Ranking minibinder variants against a DUF992 protein

The target is a DUF992 domain-containing protein from Paracoccaceae. Its binding site combines an exposed loop with neighbouring strands.

Target sequence: MRTAPLCAALVACAGTPALSQALRDCNTFEANARNTYPPYEQTIRSYANGAIRVIALDTSEPACCSFHVMVTHPSADGLYADCTLISADGSLGFGTLFMDRIGASYESATGLTVTLPVGHWDEAAGRMREAPLVFTVNQATGTVTLAGAAPGPATK

The starting minibinder, 86 residues long: MAERIRRGNYEGVFRDEEGREYVVRIKSWYRVGDVMILNVEVEGEKMELRVWSPRESKPPQKVILKSPKGDIKLKLKKPTRRLPPQ

Folding the sequences together gives this model.
């Protein structure tokens, strides 16, 4: 009985349609300081002694959907900060980011894994649905990887 | 500083309570509190769209098209999309 919740968390994949989340270059209008929004202690989170930042962005584009996630982290050689932008589907933003429910865990072999509940537009249902955004930042390789996807770009 | 007009070229697809579709071209908008006021074109006619959209909480959107023949309650059918410049 108790293992079913754990299996259900892992088996979320059985009912979880693959979100078409995209890792993108931060050289875009979305990944811009003008799109940060208060309260910053909630929407900008730091990890790894400040080396990794997860930044909520809102382009304020009309209707839906304008939220994106910017991740800054060290490059593989540690000489520069790299930046990765996460969008809901191609360049489409998320409908919302539940930054008050963000979680993170660290594993030395794979890095920092962040779980962030997001709102995504479910086109078949014609409405917003909640789904998890899960990504891992590996400082040793300078990479961001989405859950169930190939590793993203090492740098922007 | 309380509000800043934004400009763009977006298309939204909405549906009224009777199921009719409206293709809405969005040209500019600004925010007043929880309400976005959008200057739009529907079939070439300039109109105003009002969208209730609190930033910190995402309750269901309320969308009103203010047409010359009266207000029409709409519901967003698809995410809005940016159109290429022309």
């Amino acid at each position: 009985m108790r293992t079913a919740p754990l299996c259900a968390a892992l088996v979320a994949c059985a009912g979880t349609p693959a979100l078409s989340q995209a890792l993108r270059d931060c050289n875009t209008f979305e990944a811009n300081a003008r799109n940060t929004y208060p309260p910053y202690e909630q929407t900008i989170r730091s990890y790894a002694n400040g080396a990794i930042r997860v930044i909520a962005l809102d382009t304020s584009e009309p209707a839906c959907c304008s939220f994106h996630v910017m991740v800054t982290h060290p490059s593989a050689d540690g000489l520069y900060a790299d930046c990765t932008l996460i969008s809901a589907d191609g360049s489409l933003g998320f409908g919302t980011l539940f930054m008050d429910r963000i979680g993170a865990s660290y594993e030395s072999a794979t890095g920092l894994t962040v779980t962030l509940p997001v709102g995504h537009w479910d086109e078949a249902a014609g409405r917003m649905r909640e789904a998890p955004l899960v990504f891992t930042v590996n400082q040793a390789t300078g990479t961001v990887t989405l859950a169930g996807a190939a590793p993203g770009p090492a740098t922007k | 500083m309380a509000e800043r007009i934004r400009r763009g070229n977006y298309e939204g697809v909405f549906r009224d309570e009777e199921g009719r579709e409206y293709v809405v071209r969005i040209k500019s908008w600004y925010r007043v509190g929880d309400v976005m006021i959008l200057n739009v074109e529907v079939e070439g006619e300039k109109m105003e769209l009002r969208v209730w959209s609190p930033r910190e909480s995402k309750p269901p959107q309320k969308v009103i098209l203010k047409s010359p023949k009266g207000d029409i309650k709409l519901k967003l059918k698809k995410p809005t999309r940016r159109l290429p410049p022309q």

All structures and binding effects described here are computed predictions rather than measurements.

Initially, binder Y10, I26, W29 and M36 surround P62 in the target's loop, while binder L76 and P79 lie against target W121. Each variant is compared with its parent, the best design so far, and its mutations are carried forward only if it ranks higher.

Are R to Q at position 6 and W to M at position 29 expected to increase affinity? No, a large decrease is expected, and no reliable complex emerges. Binder R6 only grazes the target, whereas W29 covers target P62 and hydrogen-bonds to the S60 backbone. Methionine cannot supply that bond, making it the likelier cause.

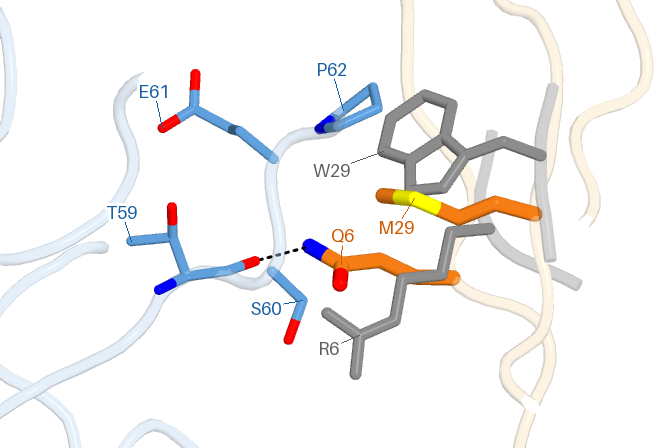
W to M at position 29 and R to Q at position 6, with old side chains gray, new ones orange and target T59 through P62 blue. Dashes in these pictures mark polar contacts in a single prediction; only those that persist from model to model count as bonds in the text.

A variant with R to L at position 55 and R to W at position 82 binds about as well as the parent: true or false? False; predicted binding is far worse, with no dependable pose. These binder loop arginines form salt bridges with target D58 and E61, respectively, which neither uncharged replacement can make.

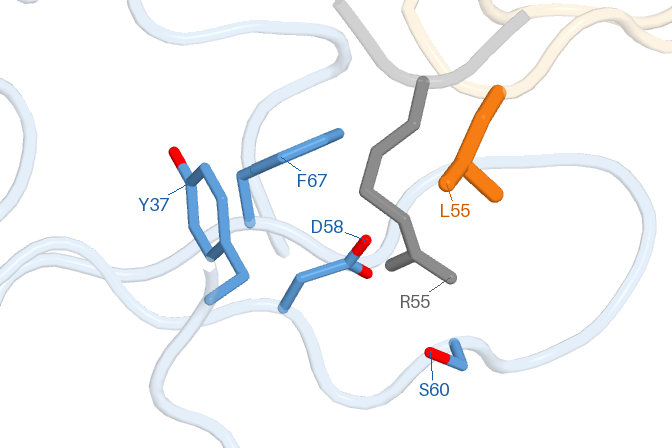
R to L at position 55, with target D58, S60 and F67.

Is it true that R to W at position 6 and L to D at position 76 strengthen binding? No, modelled binding is much weaker and the binder's placement is uncertain. Binder strand residue L76 rests against target W121, a hydrophobic surface that probably suits a charged aspartate poorly.

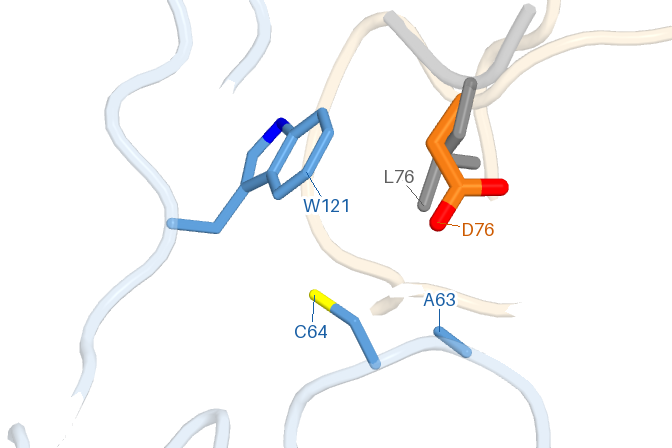
L to D at position 76, with target C64 and W121.

Should affinity rise with R to L at position 6, M to E at position 36 and K to R at position 78? No, a steep fall is expected. Binder M36 touches target P62, while R6 and K78 are peripheral. Without a trustworthy complex, the cause cannot be traced to one mutation.

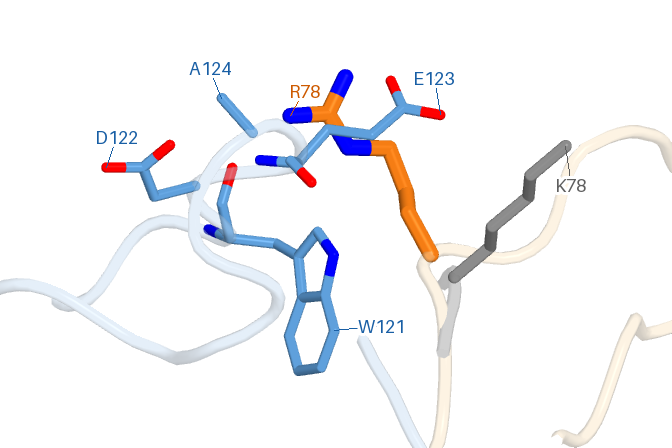
K to R at position 78, overlaid on the parent's pose, with target W121 and E123.

Do the parent and a variant with Y to G at position 10 and P to V at position 79 bind about equally? No, the variant is predicted to bind far worse and has no convincing pose. Glycine removes a side chain that hydrogen-bonds to target E61 and covers P62, while valine replaces a rigid loop residue nestled against target L92 and W121.

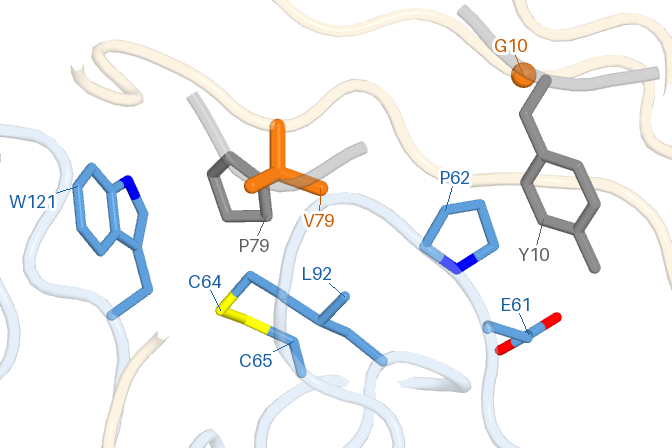
Y to G at position 10 and P to V at position 79, with target E61, P62, L92 and W121.

True or false: M to E at position 36 and P to V at position 59 strengthen binding? True, predicted binding improves greatly, and this variant becomes the parent. On the binder's third strand, E36 trades packing against target P62 for a hydrogen bond to the A63 backbone. Binder V59 reaches target M128 from a previously unengaged loop position. These gains, with a new backbone hydrogen bond from binder K77 to target W121, plausibly outweigh losing binder R55's salt bridge. E36 also appears in a poor variant above, so the accompanying mutations matter.

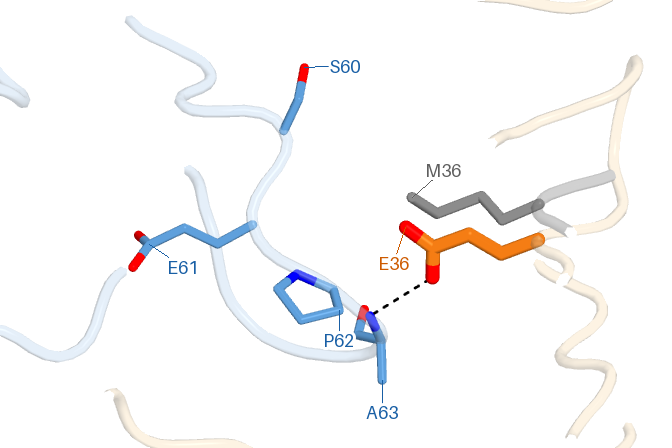
M to E at position 36, with target P62 and A63.

Are V to N at position 59 and P to S at position 79 expected to raise affinity? No, a decrease is expected. Binder N59 still meets target M128, but S79 keeps only target L92, losing W121 and E123. Both replacements are polar and probably suit their hydrophobic neighbours less well.

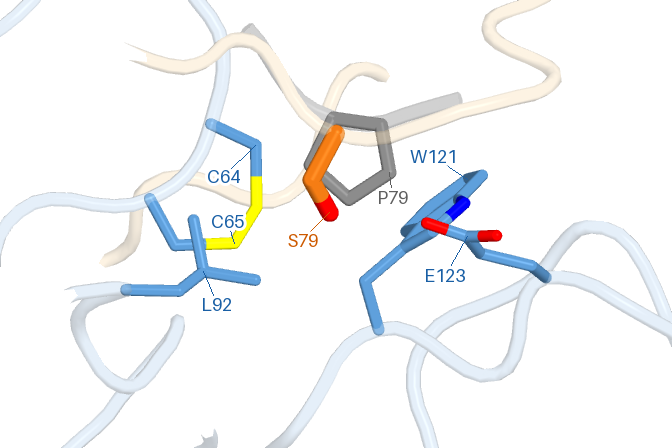
P to S at position 79, with target L92, W121 and E123.

E to W at position 56, K to M at position 58 and K to V at position 78 leave binding about equal: true or false? False; computed binding is far worse. Binder residue 58 leaves target C64, F67 and G95 for a patch including F98 and M128. Binder W56 gains a backbone hydrogen bond to target T96, and V78 meets target W121, but binder L76 and L77's predecessor K77 lose that tryptophan. The new contacts apparently fail to compensate.

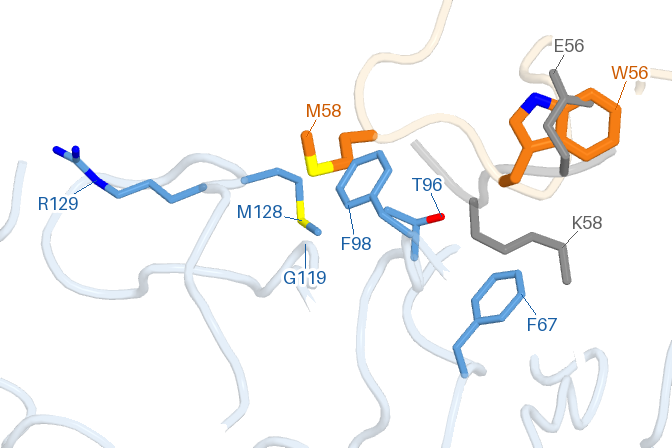
K to M at position 58 and E to W at position 56, with the parent overlaid on the new pose near target F67, T96 and M128.

Do E to F at position 36 and K to I at position 77 strengthen binding? No, predicted binding weakens. Binder I77 preserves the backbone bond to target W121. Binder F36 leans on target P62 but cannot hydrogen-bond to A63, the likelier cost.

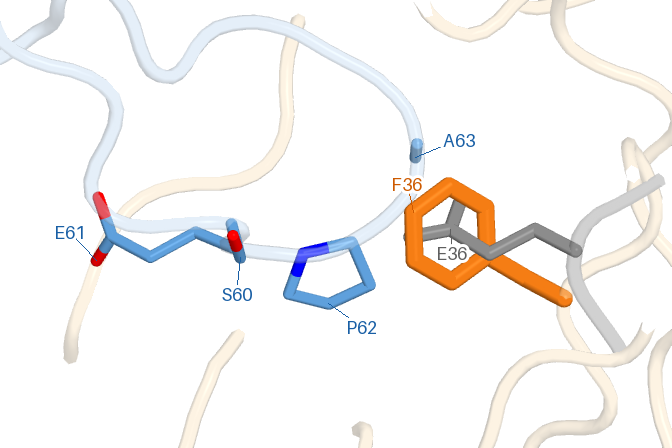
E to F at position 36, with target P62 and A63.

Is higher affinity expected from R to T at position 6 and E to V at position 36? No, a large drop is expected. Binder residue 6 lets go of target S60, and V36 exchanges the bond to target A63 for contact with P62. Hydrophobic packing again seems a poor substitute for that bond.

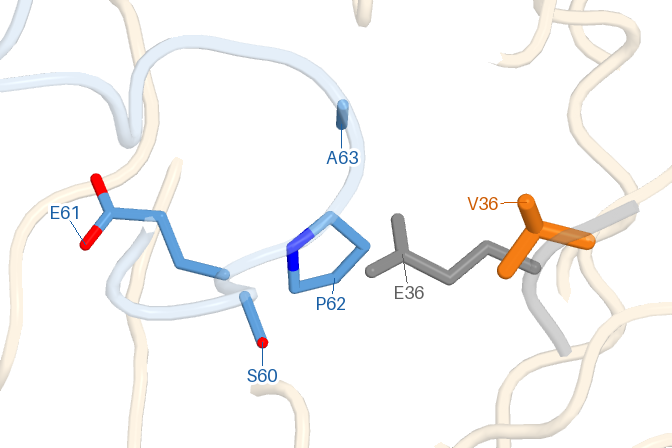
E to V at position 36, with target S60 through A63.

Does a variant with Y to H at position 10 and W to A at position 29 roughly match the parent? No, it is modelled to bind far worse, with no reliable placement. Both large binder rings around target E61 and P62 are replaced by smaller groups, probably leaving that loop poorly enclosed.

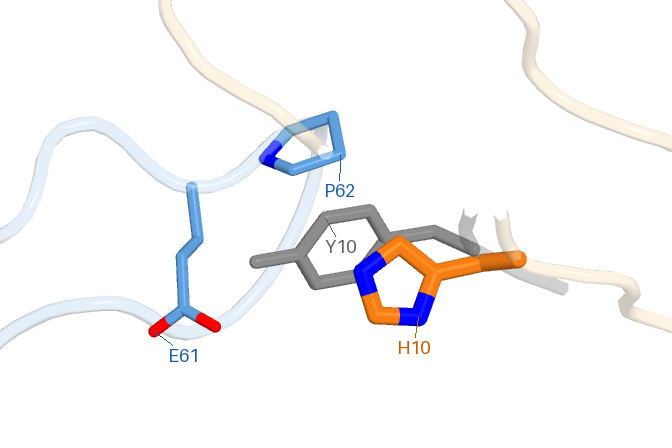
Y to H at position 10, overlaid on the parent's pose, with target E61 and P62.

True or false: K to L at position 77 and R to D at position 82 strengthen binding? True, predicted binding improves, making this the new parent. Binder L77 keeps the backbone bond to target W121, while D82 gives up target F29 and E61. These local contacts do not explain the gain. It may arise nearby, where binder L76 now touches target C64 and binder R81 hydrogen-bonds to the target D89 backbone.

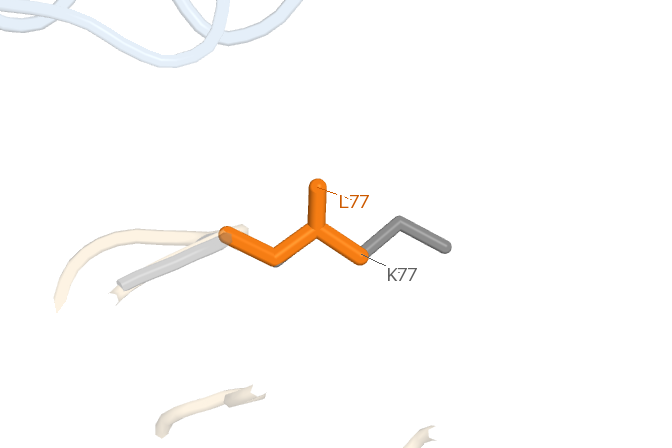
K to L at position 77, with no target residue close enough to draw.

Should K to R at position 58 and L to Y at position 76 increase affinity? No, a large decrease is expected. Binder Y76 retains leucine's partners. Binder R58 keeps target D58 and F67 but loses C64 and the backbone bond with G95, and binder R81 releases target D89. The bulkier side chains may disturb the fit.

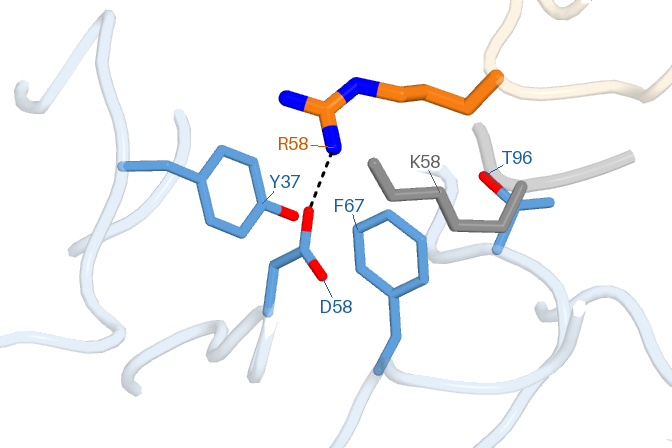
K to R at position 58, with the parent overlaid on the new pose near target D58 and F67.

W to I at position 29 and E to I at position 36 leave binding about the same: true or false? False; predicted binding is far worse, and the pose is unresolved. Isoleucine offers hydrophobic bulk, but cannot reproduce either side chain's hydrogen bond to the target backbone at S60 and A63.

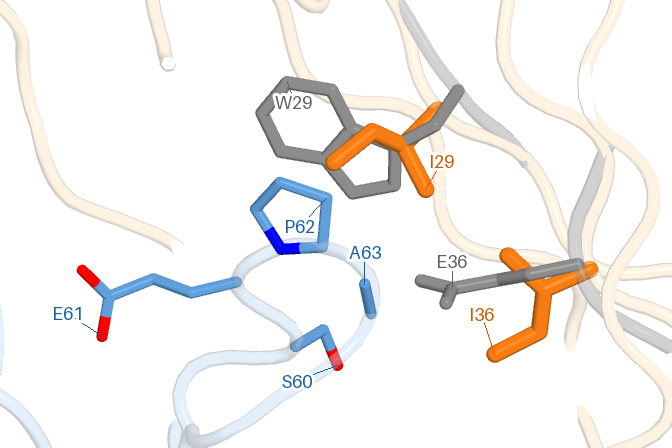
W to I at position 29 and E to I at position 36, overlaid on the parent's pose, with target S60 through A63.

Do Y to N at position 10 and W to Q at position 29 tighten binding? No, computed binding is much weaker, without a credible complex. Both amides can form hydrogen bonds, which suggests that polarity alone cannot replace the binder rings' reach and packing around target P62.

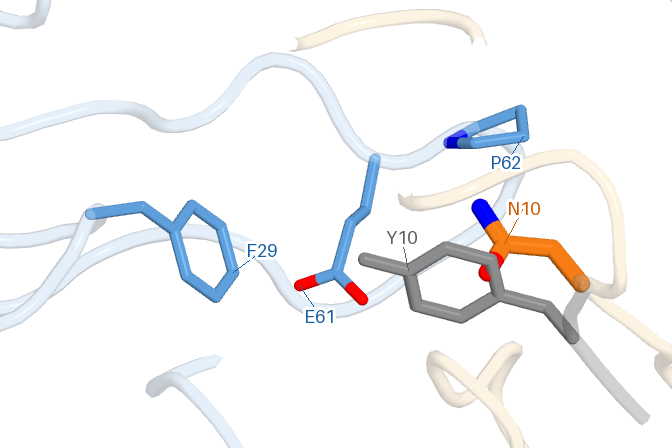
Y to N at position 10, with target F29, E61 and P62.

Are W to Y at position 29 and K to R at position 58 expected to increase affinity? No, a decrease is expected. Binder Y29 preserves the bond to target S60 and the contact with P62. However, binder R58 again loses target C64 and G95, and binder Y10 loses its hydrogen bond to target E61, either of which may contribute.

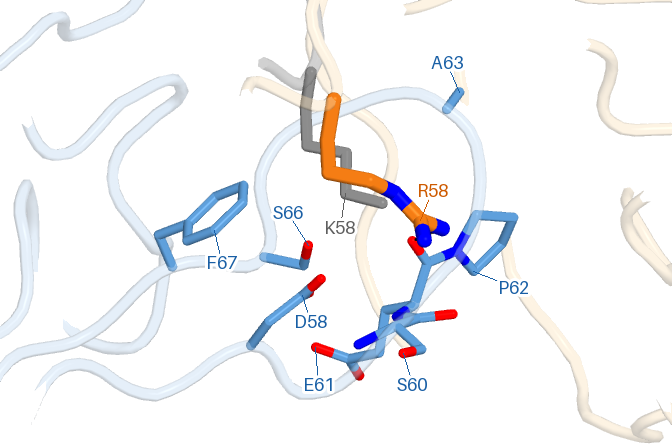
K to R at position 58, with target D58, S60 and F67.

Is binding about equal after E to H at position 56 and K to Y at position 58? No, it is predicted to be far worse, with no dependable pose. Binder E56 only brushes the target, so the likelier loss is K58, whose salt bridge to target D58 tyrosine cannot make.

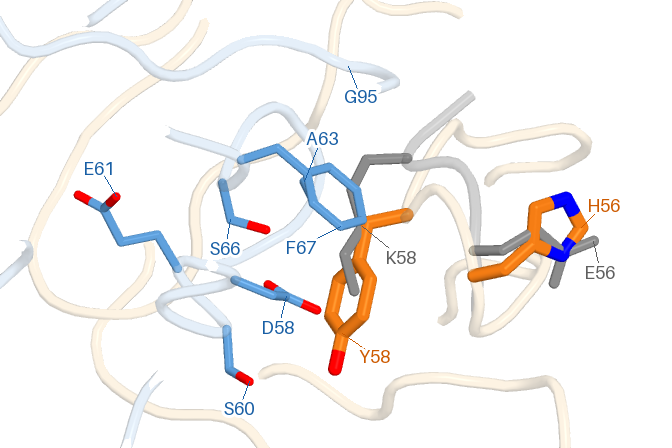
K to Y at position 58 and E to H at position 56, overlaid on the parent's pose, with target D58, F67 and G95.

True or false: K to D at position 69, T to P at position 80 and D to R at position 82 strengthen binding? True, modelled binding improves, and all three are kept. Binder residue 69 has no steady target contact either way. Binder P80 trades threonine's hydrogen bonds to the target backbone for packing against P62 and A63, perhaps stiffening its own loop, and binder R82 regains target F29. Their contributions cannot be separated.

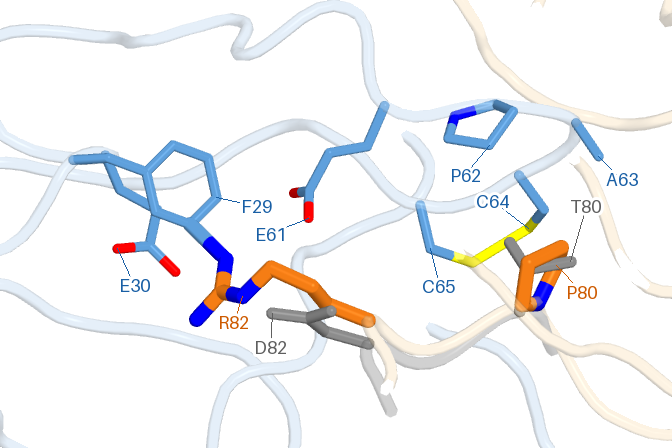
T to P at position 80 and D to R at position 82, with target F29, P62 and A63.

This variant is the best overall, with predicted binding far above the start, from which it differs by E36, V59, D69, L77 and P80.

Its sequence: MAERIRRGNYEGVFRDEEGREYVVRIKSWYRVGDVEILNVEVEGEKMELRVWSPRESKVPQKVILKSPDGDIKLKLLKPPRRLPPQ

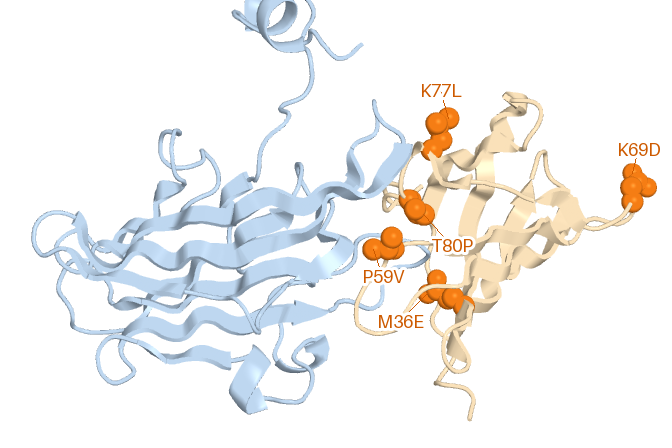
The final complex, with the target pale blue, the binder pale orange and side chains that differ from the start as orange spheres.

The predictions favor a binder that encloses target P62 and hydrogen-bonds to its neighbours: aromatic Y10 and W29 engage target E61 and S60, E36 reaches the target A63 backbone, and I26 and P80 add packing. They also favor compact hydrophobic residues, with binder L76 and P79 against target W121 and binder V59 against target M128. Positively charged binder K58 and R81 pair with target D58 and D89. Binder position 77 bonds through its backbone, and position 82 appears tolerant of either charge.

The predictions disfavor variants that shrink the aromatic pair, put hydrophobic residues at binder position 36, replace K58, or introduce polar groups at positions 76 and 79. Because every variant combines mutations, these single-position preferences remain inferences.